The target is a carrier domain-containing protein from Leptospira.

Target sequence: MEDKVKQIMAKVFAVDISQITEAIAPGKLKAWDSIRHMKMILALEEEFGIEFEPEEIGQMLNLKLVLNILSEKV

Starting nanobody, numbered sequentially along the chain: QVQLVESGGGLVQAGASLRLSCAASGSISSRGILEMGWYRQAPGKQRELVAAILWRFGITNYADSVKGRFTISRDRAKNMVYLQMNSLKPEDTAVYYCNFESLTYGEIYKSWGQGTQVTVSS

Co-folded model of the target and the binder:
């Protein structure tokens, strides 16, 4: 699961996968703006066949939170 | 595969309006669509983003050069995207390409239409 999530995030943010670390966040990775955040949400929903709730979308602010929230829904 | 059919291009005078349409067809799932949009390419220049819309959320993104003049919209039921172009300038002269972006098996695919010519005379 983690490797697939990192691959998707790298493609959405248009960065090398090595940049997808536990340290990235909106405001720390320049590419992680509000538009790319929502595109990441769409890509994860399609890949894993799920839909995130609005409160979950707002909390997916780093790799760990993305993985934790995703794991609770699959 | 996905096929994109653009329409609505043409020759107009500066200050006029045009409306571009793009229909996505073929083997697509509406859930698989991430983004649709419009790019343009003038002779001797690189293809540049004009406008894009995130498919499910309807969030729009515009190039600075077209903000306030162009409006992107979509019809999710018909898999169509539109570009309303107002107050056209000679600098808007280009081939306009519809772009489709989808996620399939963990890969992001970008598809392009054949383009429609927009020519704005002074």
């Amino acid at each position: 699961m983690e490797d697939k999530v990192k691959q998707i995030m790298a493609k959405v943010f248009a960065v090398d996968i090595s940049q997808i670390t536990e340290a990235i966040a909106p405001g720390k990775l320049k590419a992680w703006d509000s538009i790319r955040h929502m595109k990441m949400i769409l890509a994860l929903e399609e890949e894993f066949g799920i839909e995130f709730e609005p409160e979950e979308i707002g909390q997916m602010l780093n790799l760990k939170l993305v993985l934790n929230i995703l794991s609770e829904k699959v | 595969q996905v096929q994109l059919v653009e329409s609505g291009g043409g020759l107009v005078q500066a200050g006029a309006s045009l409306r571009l349409s793009c229909a996505a067809s073929g083997s697509i799932s509406s859930r698989g669509i991430l983004e649709m949009g419009w790019y343009r390419q003038a002779p001797g220049k690189q293809r540049e983003l004009v406008a894009a819309i995130l498919w499910r959320f309807g969030i729009t993104n515009y190039a600075d050069s077209v903000k306030g003049r162009f409006t992107i919209s979509r019809d999710r039921a018909k898999n169509m995207v539109y570009l309303q172009m107002n107050s056209l300038k000679p600098e808007d002269t280009a081939v306009y390409y519809c772009n489709f972006e989808s996620l399939t098996y963990g890969e992001i695919y970008k598809s392009w239409g054949q383009g429609t010519q927009v020519t704005v005379s002074s």

All structures and mutation effects here were inferred from computed predictions, not measured.

## Mutant 1: L34F+L54F

L34F+L54F, in CDR1 and CDR2 respectively, was predicted to bind worse than the starting design, which remained the incumbent. Neither nanobody could be placed reliably on the target, so contacts could not explain the difference.

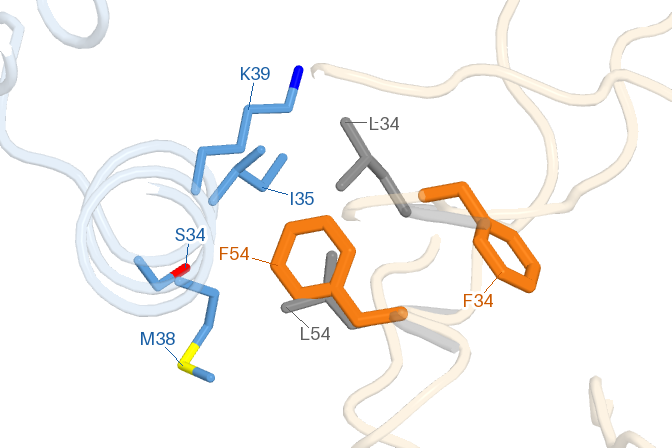
L34F+L54F near target S34, I35, M38 and K39, with the old binder laid onto the new pose (old side chains gray, new ones orange, target residues blue). These views use one predicted model apiece and draw its polar contacts as dashes; the description keeps to bonds found in a majority of the models.

## Mutant 2: L103F

With L103F in CDR3, the nanobody was predicted to bind far better and became the incumbent. A defined pose emerged, with F103 resting against the target's helical residues I8, A43 and E46. The larger, flat ring probably filled this patch more completely than leucine and anchored the loop.

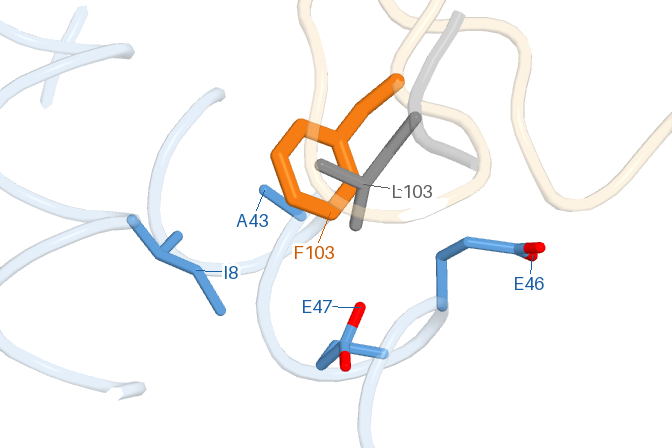
L103F beside target I8, A43, E46 and E47.

## Mutant 3: L34E+E101D

Predicted binding was far worse for L34E+E101D, which was dropped. In the incumbent, L34 lay against target L42, and E101 in CDR3 formed a salt bridge with target K39; the mutant had no dependable pose. Putting a charge beside a leucine or shortening the acid's reach could each have been responsible.

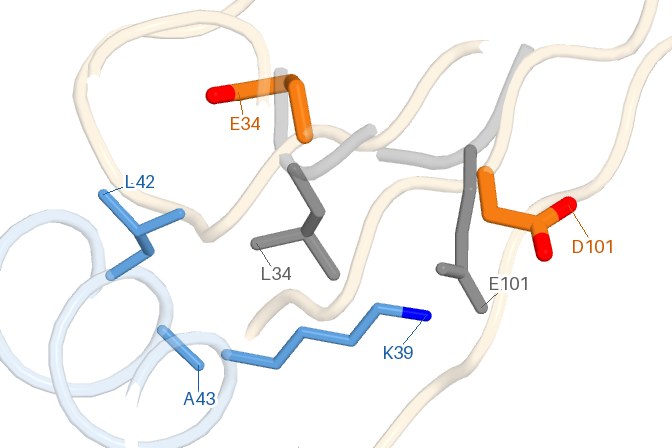
L34E+E101D laid onto the incumbent's pose, with target K39, L42 and A43.

## Mutant 4: L54F+R56I

The CDR2 pair L54F+R56I was predicted to bind far worse, and the incumbent stood. Binder L54 had nestled against target I35, M38 and K39, while R56 touched target L42 and formed salt bridges with E45 and E51. The pose now became uncertain. Isoleucine cannot replace those charge pairs, though crowding by the new ring may also have contributed.

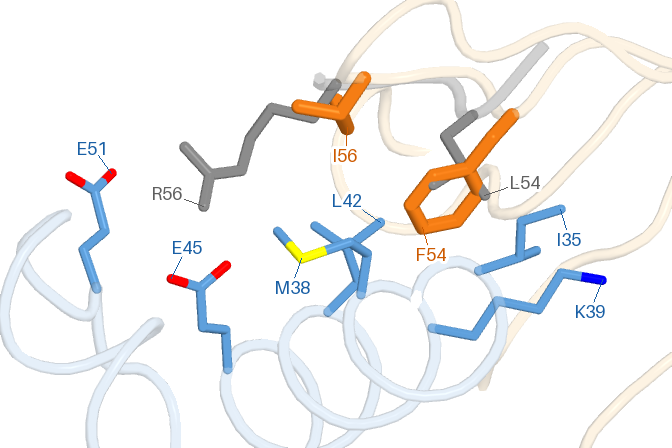
L54F+R56I with target I35, M38, K39, L42, E45 and E51.

## Mutant 5: L34W

L34W gave worse predicted binding and was not kept. Where leucine had contacted only target L42, tryptophan also reached V12, K39 and A43. However, binder G32 lost its backbone hydrogen bond to target E46, and binder E35 and F103 lost their packing against K39 and E46, respectively. The bulky indole apparently gained its contacts at its neighbours' expense.

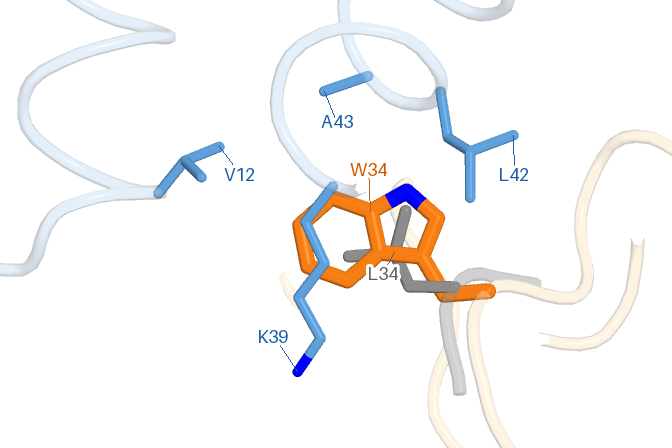
L34W among target V12, K39, L42 and A43.

## Mutant 6: E35L

The CDR1 mutation E35L was predicted to bind worse, leaving the incumbent in place. Leucine still touched target K39 and added target I35, but gave up the salt bridge to K39. Binder I108 gained target V12, while binder L54 and R56 slipped away from K39 and L42. Charge pairing with the lysine seemed more valuable than extra nonpolar contact.

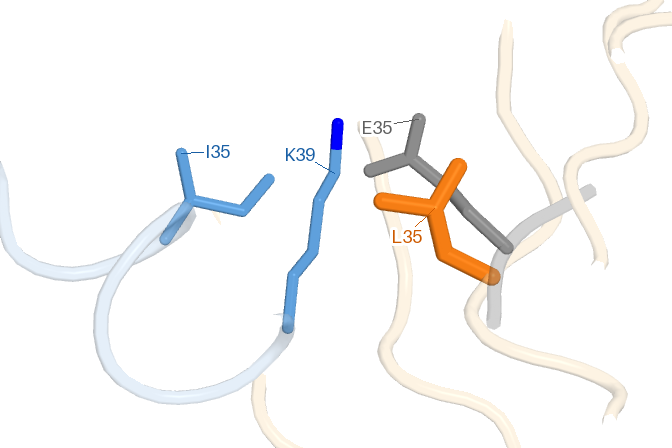
E35L beside target I35 and K39.

## Mutant 7: I59N+I108F

I59N+I108F made predicted binding worse and was set aside. I59 in CDR2 had only grazed target I35 and M38, and I108 in CDR3 had leaned on target K11. With no trustworthy pose for the mutant, the cost of added polarity could not be separated from that of added bulk.

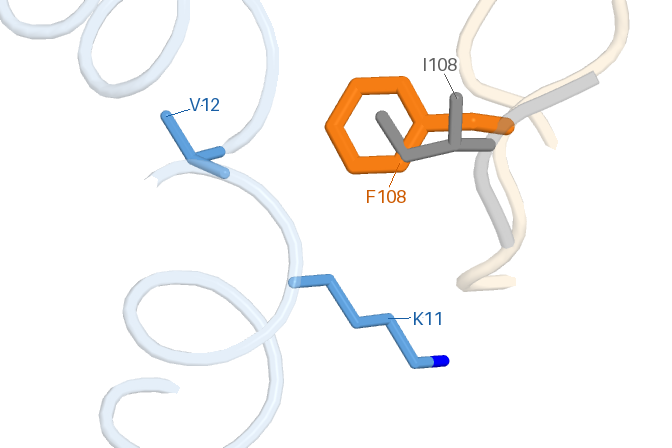
I108F near target K11 and V12.

## Mutant 8: T104R+G106M

T104R+G106M, both in CDR3, was predicted to bind better and took over as incumbent. M106 preserved glycine's backbone hydrogen bond to target K11 and laid its side chain across K4, Q7, I8 and E47. R104 brushed target E46, where threonine had made no lasting contact, and binder I108 picked up target V12. Methionine's new packing looked the likelier cause, but neither mutation was tried alone.

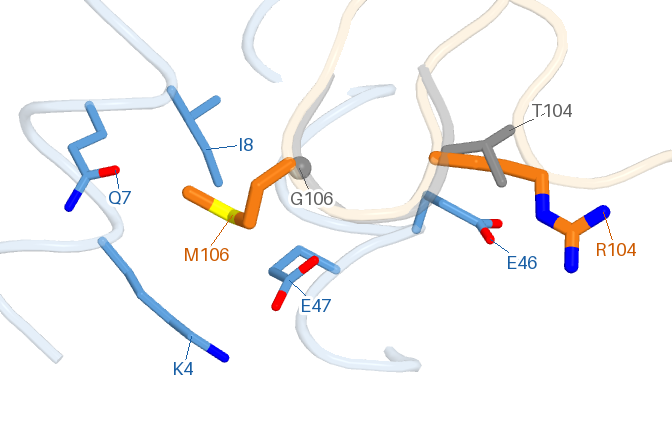
T104R+G106M with target K4, Q7, I8, E46 and E47.

## Mutant 9: R31S

R31S in CDR1 left predicted binding about the same, so the incumbent stayed. A salt bridge to target E46 became a hydrogen bond, suggesting that a small polar partner served this glutamate about as well as a charged one.

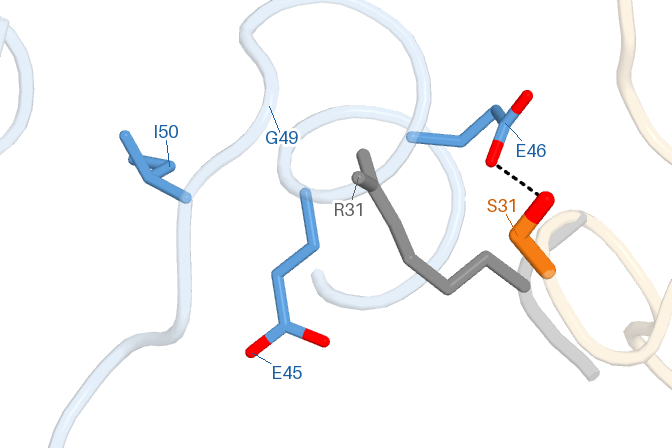
R31S near target E45, E46, G49 and I50.

## Mutant 10: F57L

F57L in CDR2 was predicted to bind about as well as the incumbent and did not replace it. Leucine retained the ring's contacts with target M38 and L42 but no longer reached target I57. Binder L34 gained target A43 while binder R56 lost target L42, and these shifts may have cancelled out.

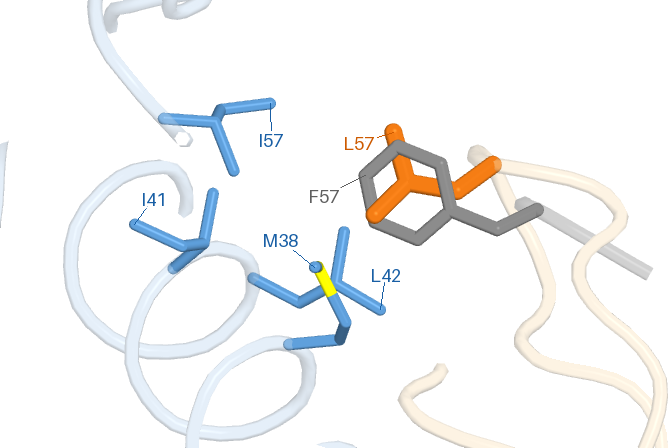
F57L beside target M38, I41, L42 and I57.

## Mutant 11: R31S+W55S+F57L

Combining R31S+W55S+F57L produced a new incumbent, predicted to bind better. The contact changes of the previous two mutants recurred, and binder E101 added packing against target K39. In CDR2, W55 had lacked a consistent partner, whereas S55 lightly touched target L42. Since the other two mutations were neutral singly, removing the tryptophan may have helped the loops settle, although the gain could have required the combination.

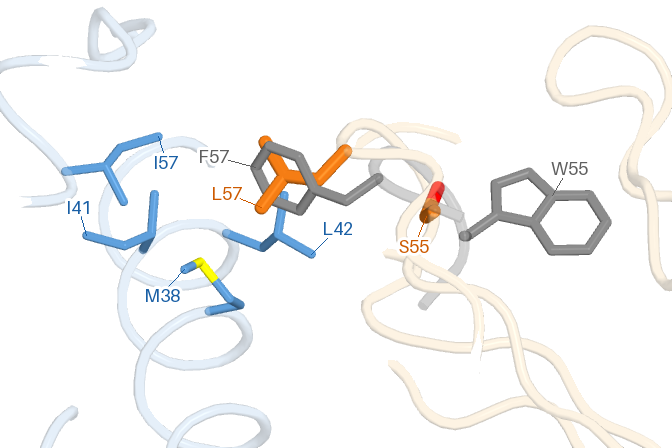
W55S+F57L with target M38, I41, L42 and I57.

## Mutant 12: G32S+K110N

Better binding was predicted for G32S+K110N, and both mutations were carried forward. In CDR1, S32 sat against target E46, which glycine had only skimmed. Binder position 110 in CDR3 made no persistent contact before or after. The visible change pointed to serine, though an indirect effect of removing the lysine remained possible.

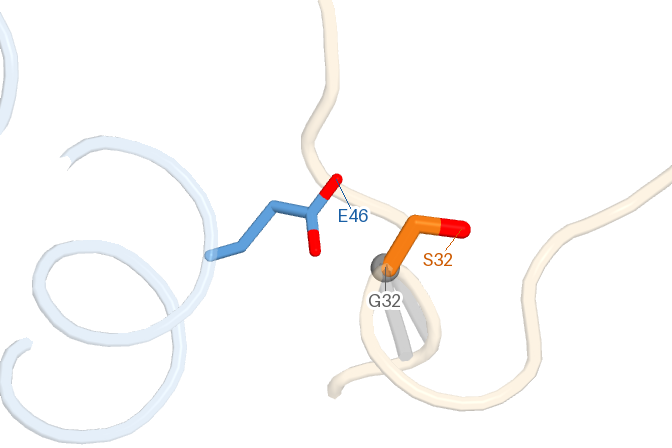
G32S beside target E46.

## Mutant 13: S102T+E107K

The CDR3 pair S102T+E107K made little difference to predicted binding and was not adopted. Neither residue at 102 engaged the target steadily, and the charge reversal at 107 removed a salt bridge to target K11. That bridge appeared dispensable, perhaps because it was exposed to solvent.

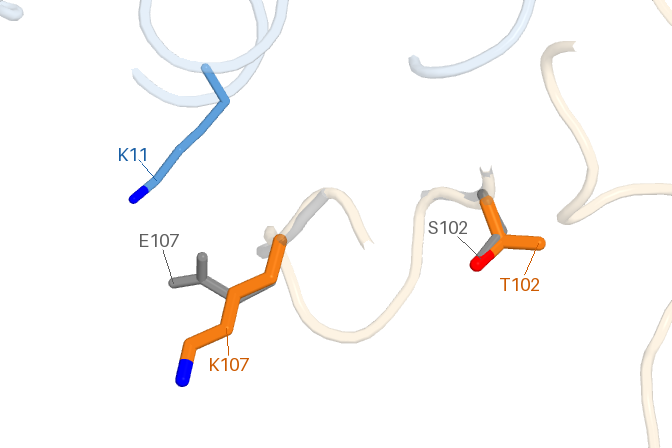
S102T+E107K with target K11.

## Mutant 14: S32K+L57K

S32K+L57K was predicted to bind far worse and was discarded. Binder K32 formed a salt bridge with target E46, but K57 lost target L42, keeping only M38, and binder L34 lost target A43. A charge on this hydrophobic patch was a plausible cause, though the longer side chain at 32 could also have disturbed the fit.

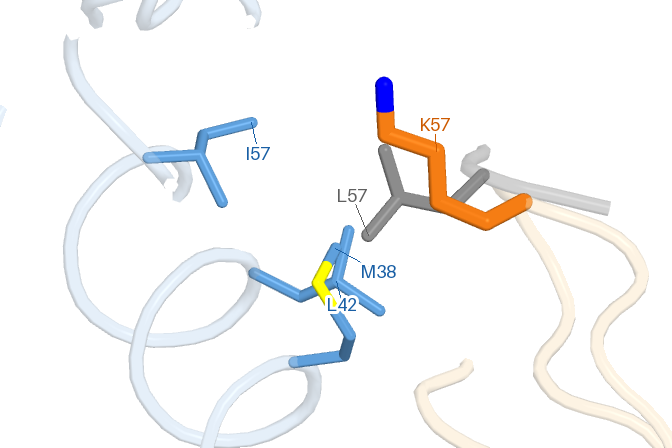
L57K near target M38, L42 and I57.

## Mutant 15: R56Y

On its own, R56Y made predicted binding far worse, and the incumbent held. Tyrosine lay against target M38 and I57, abandoning arginine's salt bridges to E45 and E51. Binder L34 traded target A43 for K39, while binder S32 and L57 lost their packing on E46 and M38. The arginine's charge pairs probably kept the surrounding interface in register.

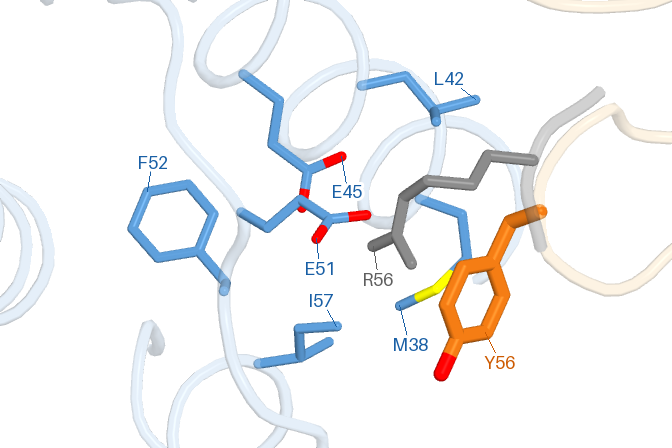
R56Y with target M38, L42, E45, E51, F52 and I57.

## Mutant 16: L34F+R56H

For L34F+R56H, the prediction was far worse binding, so the incumbent was retained. Binder L34 had fitted against target L42 and A43, and R56 had paired with target E45 and E51; the mutant found no reliable pose. Extra bulk at 34 and a shorter, mostly neutral histidine at 56 could both have hurt.

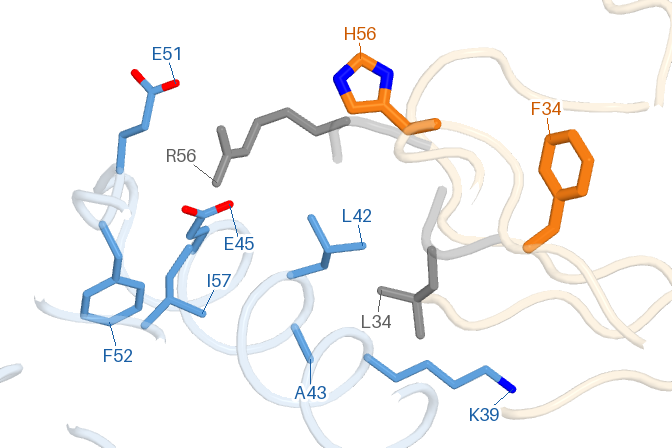
L34F+R56H with target K39, L42, A43, E45, E51, F52 and I57.

## What this target wants

The best design was mutant 12, carrying R31S+G32S+W55S+F57L+L103F+T104R+G106M+K110N. It had a confidently modelled interface and was predicted to bind far better than the start.

Final sequence: QVQLVESGGGLVQAGASLRLSCAASGSISSSSILEMGWYRQAPGKQRELVAAILSRLGITNYADSVKGRFTISRDRAKNMVYLQMNSLKPEDTAVYYCNFESFRYMEIYNSWGQGTQVTVSS

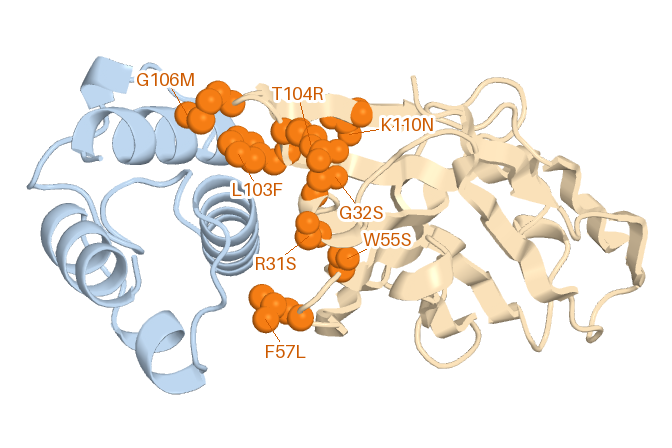
The final complex, with the target pale blue, the binder pale orange and side chains that differ from the start as orange spheres.

The predictions favor hydrophobic side chains on the target's helices, bordered by well-placed charges. Binder position 103 wants phenylalanine against target I8, A43 and E46, the clearest single gain. Methionine at 106, introduced together with R104, extends the packing to target K4, Q7 and E47. Binder L34, L54, L57 and I59 cover target M38, K39, L42 and A43, with phenylalanine also tolerated at 57.

Among charges, the predictions favor binder R56 against target E45 and E51, and binder E35 against target K39, which binder E101 also pairs with. Target E46 is served by small serines at binder 31 and 32 and, in the final model, a salt bridge from R104. The bridge from binder E107 appears optional.

They argue against a bulky residue at 34 and against removing the charge at 35 or 56. Charges at 34 or 57 and phenylalanine at 54 also look best avoided, although that evidence comes only from paired mutations.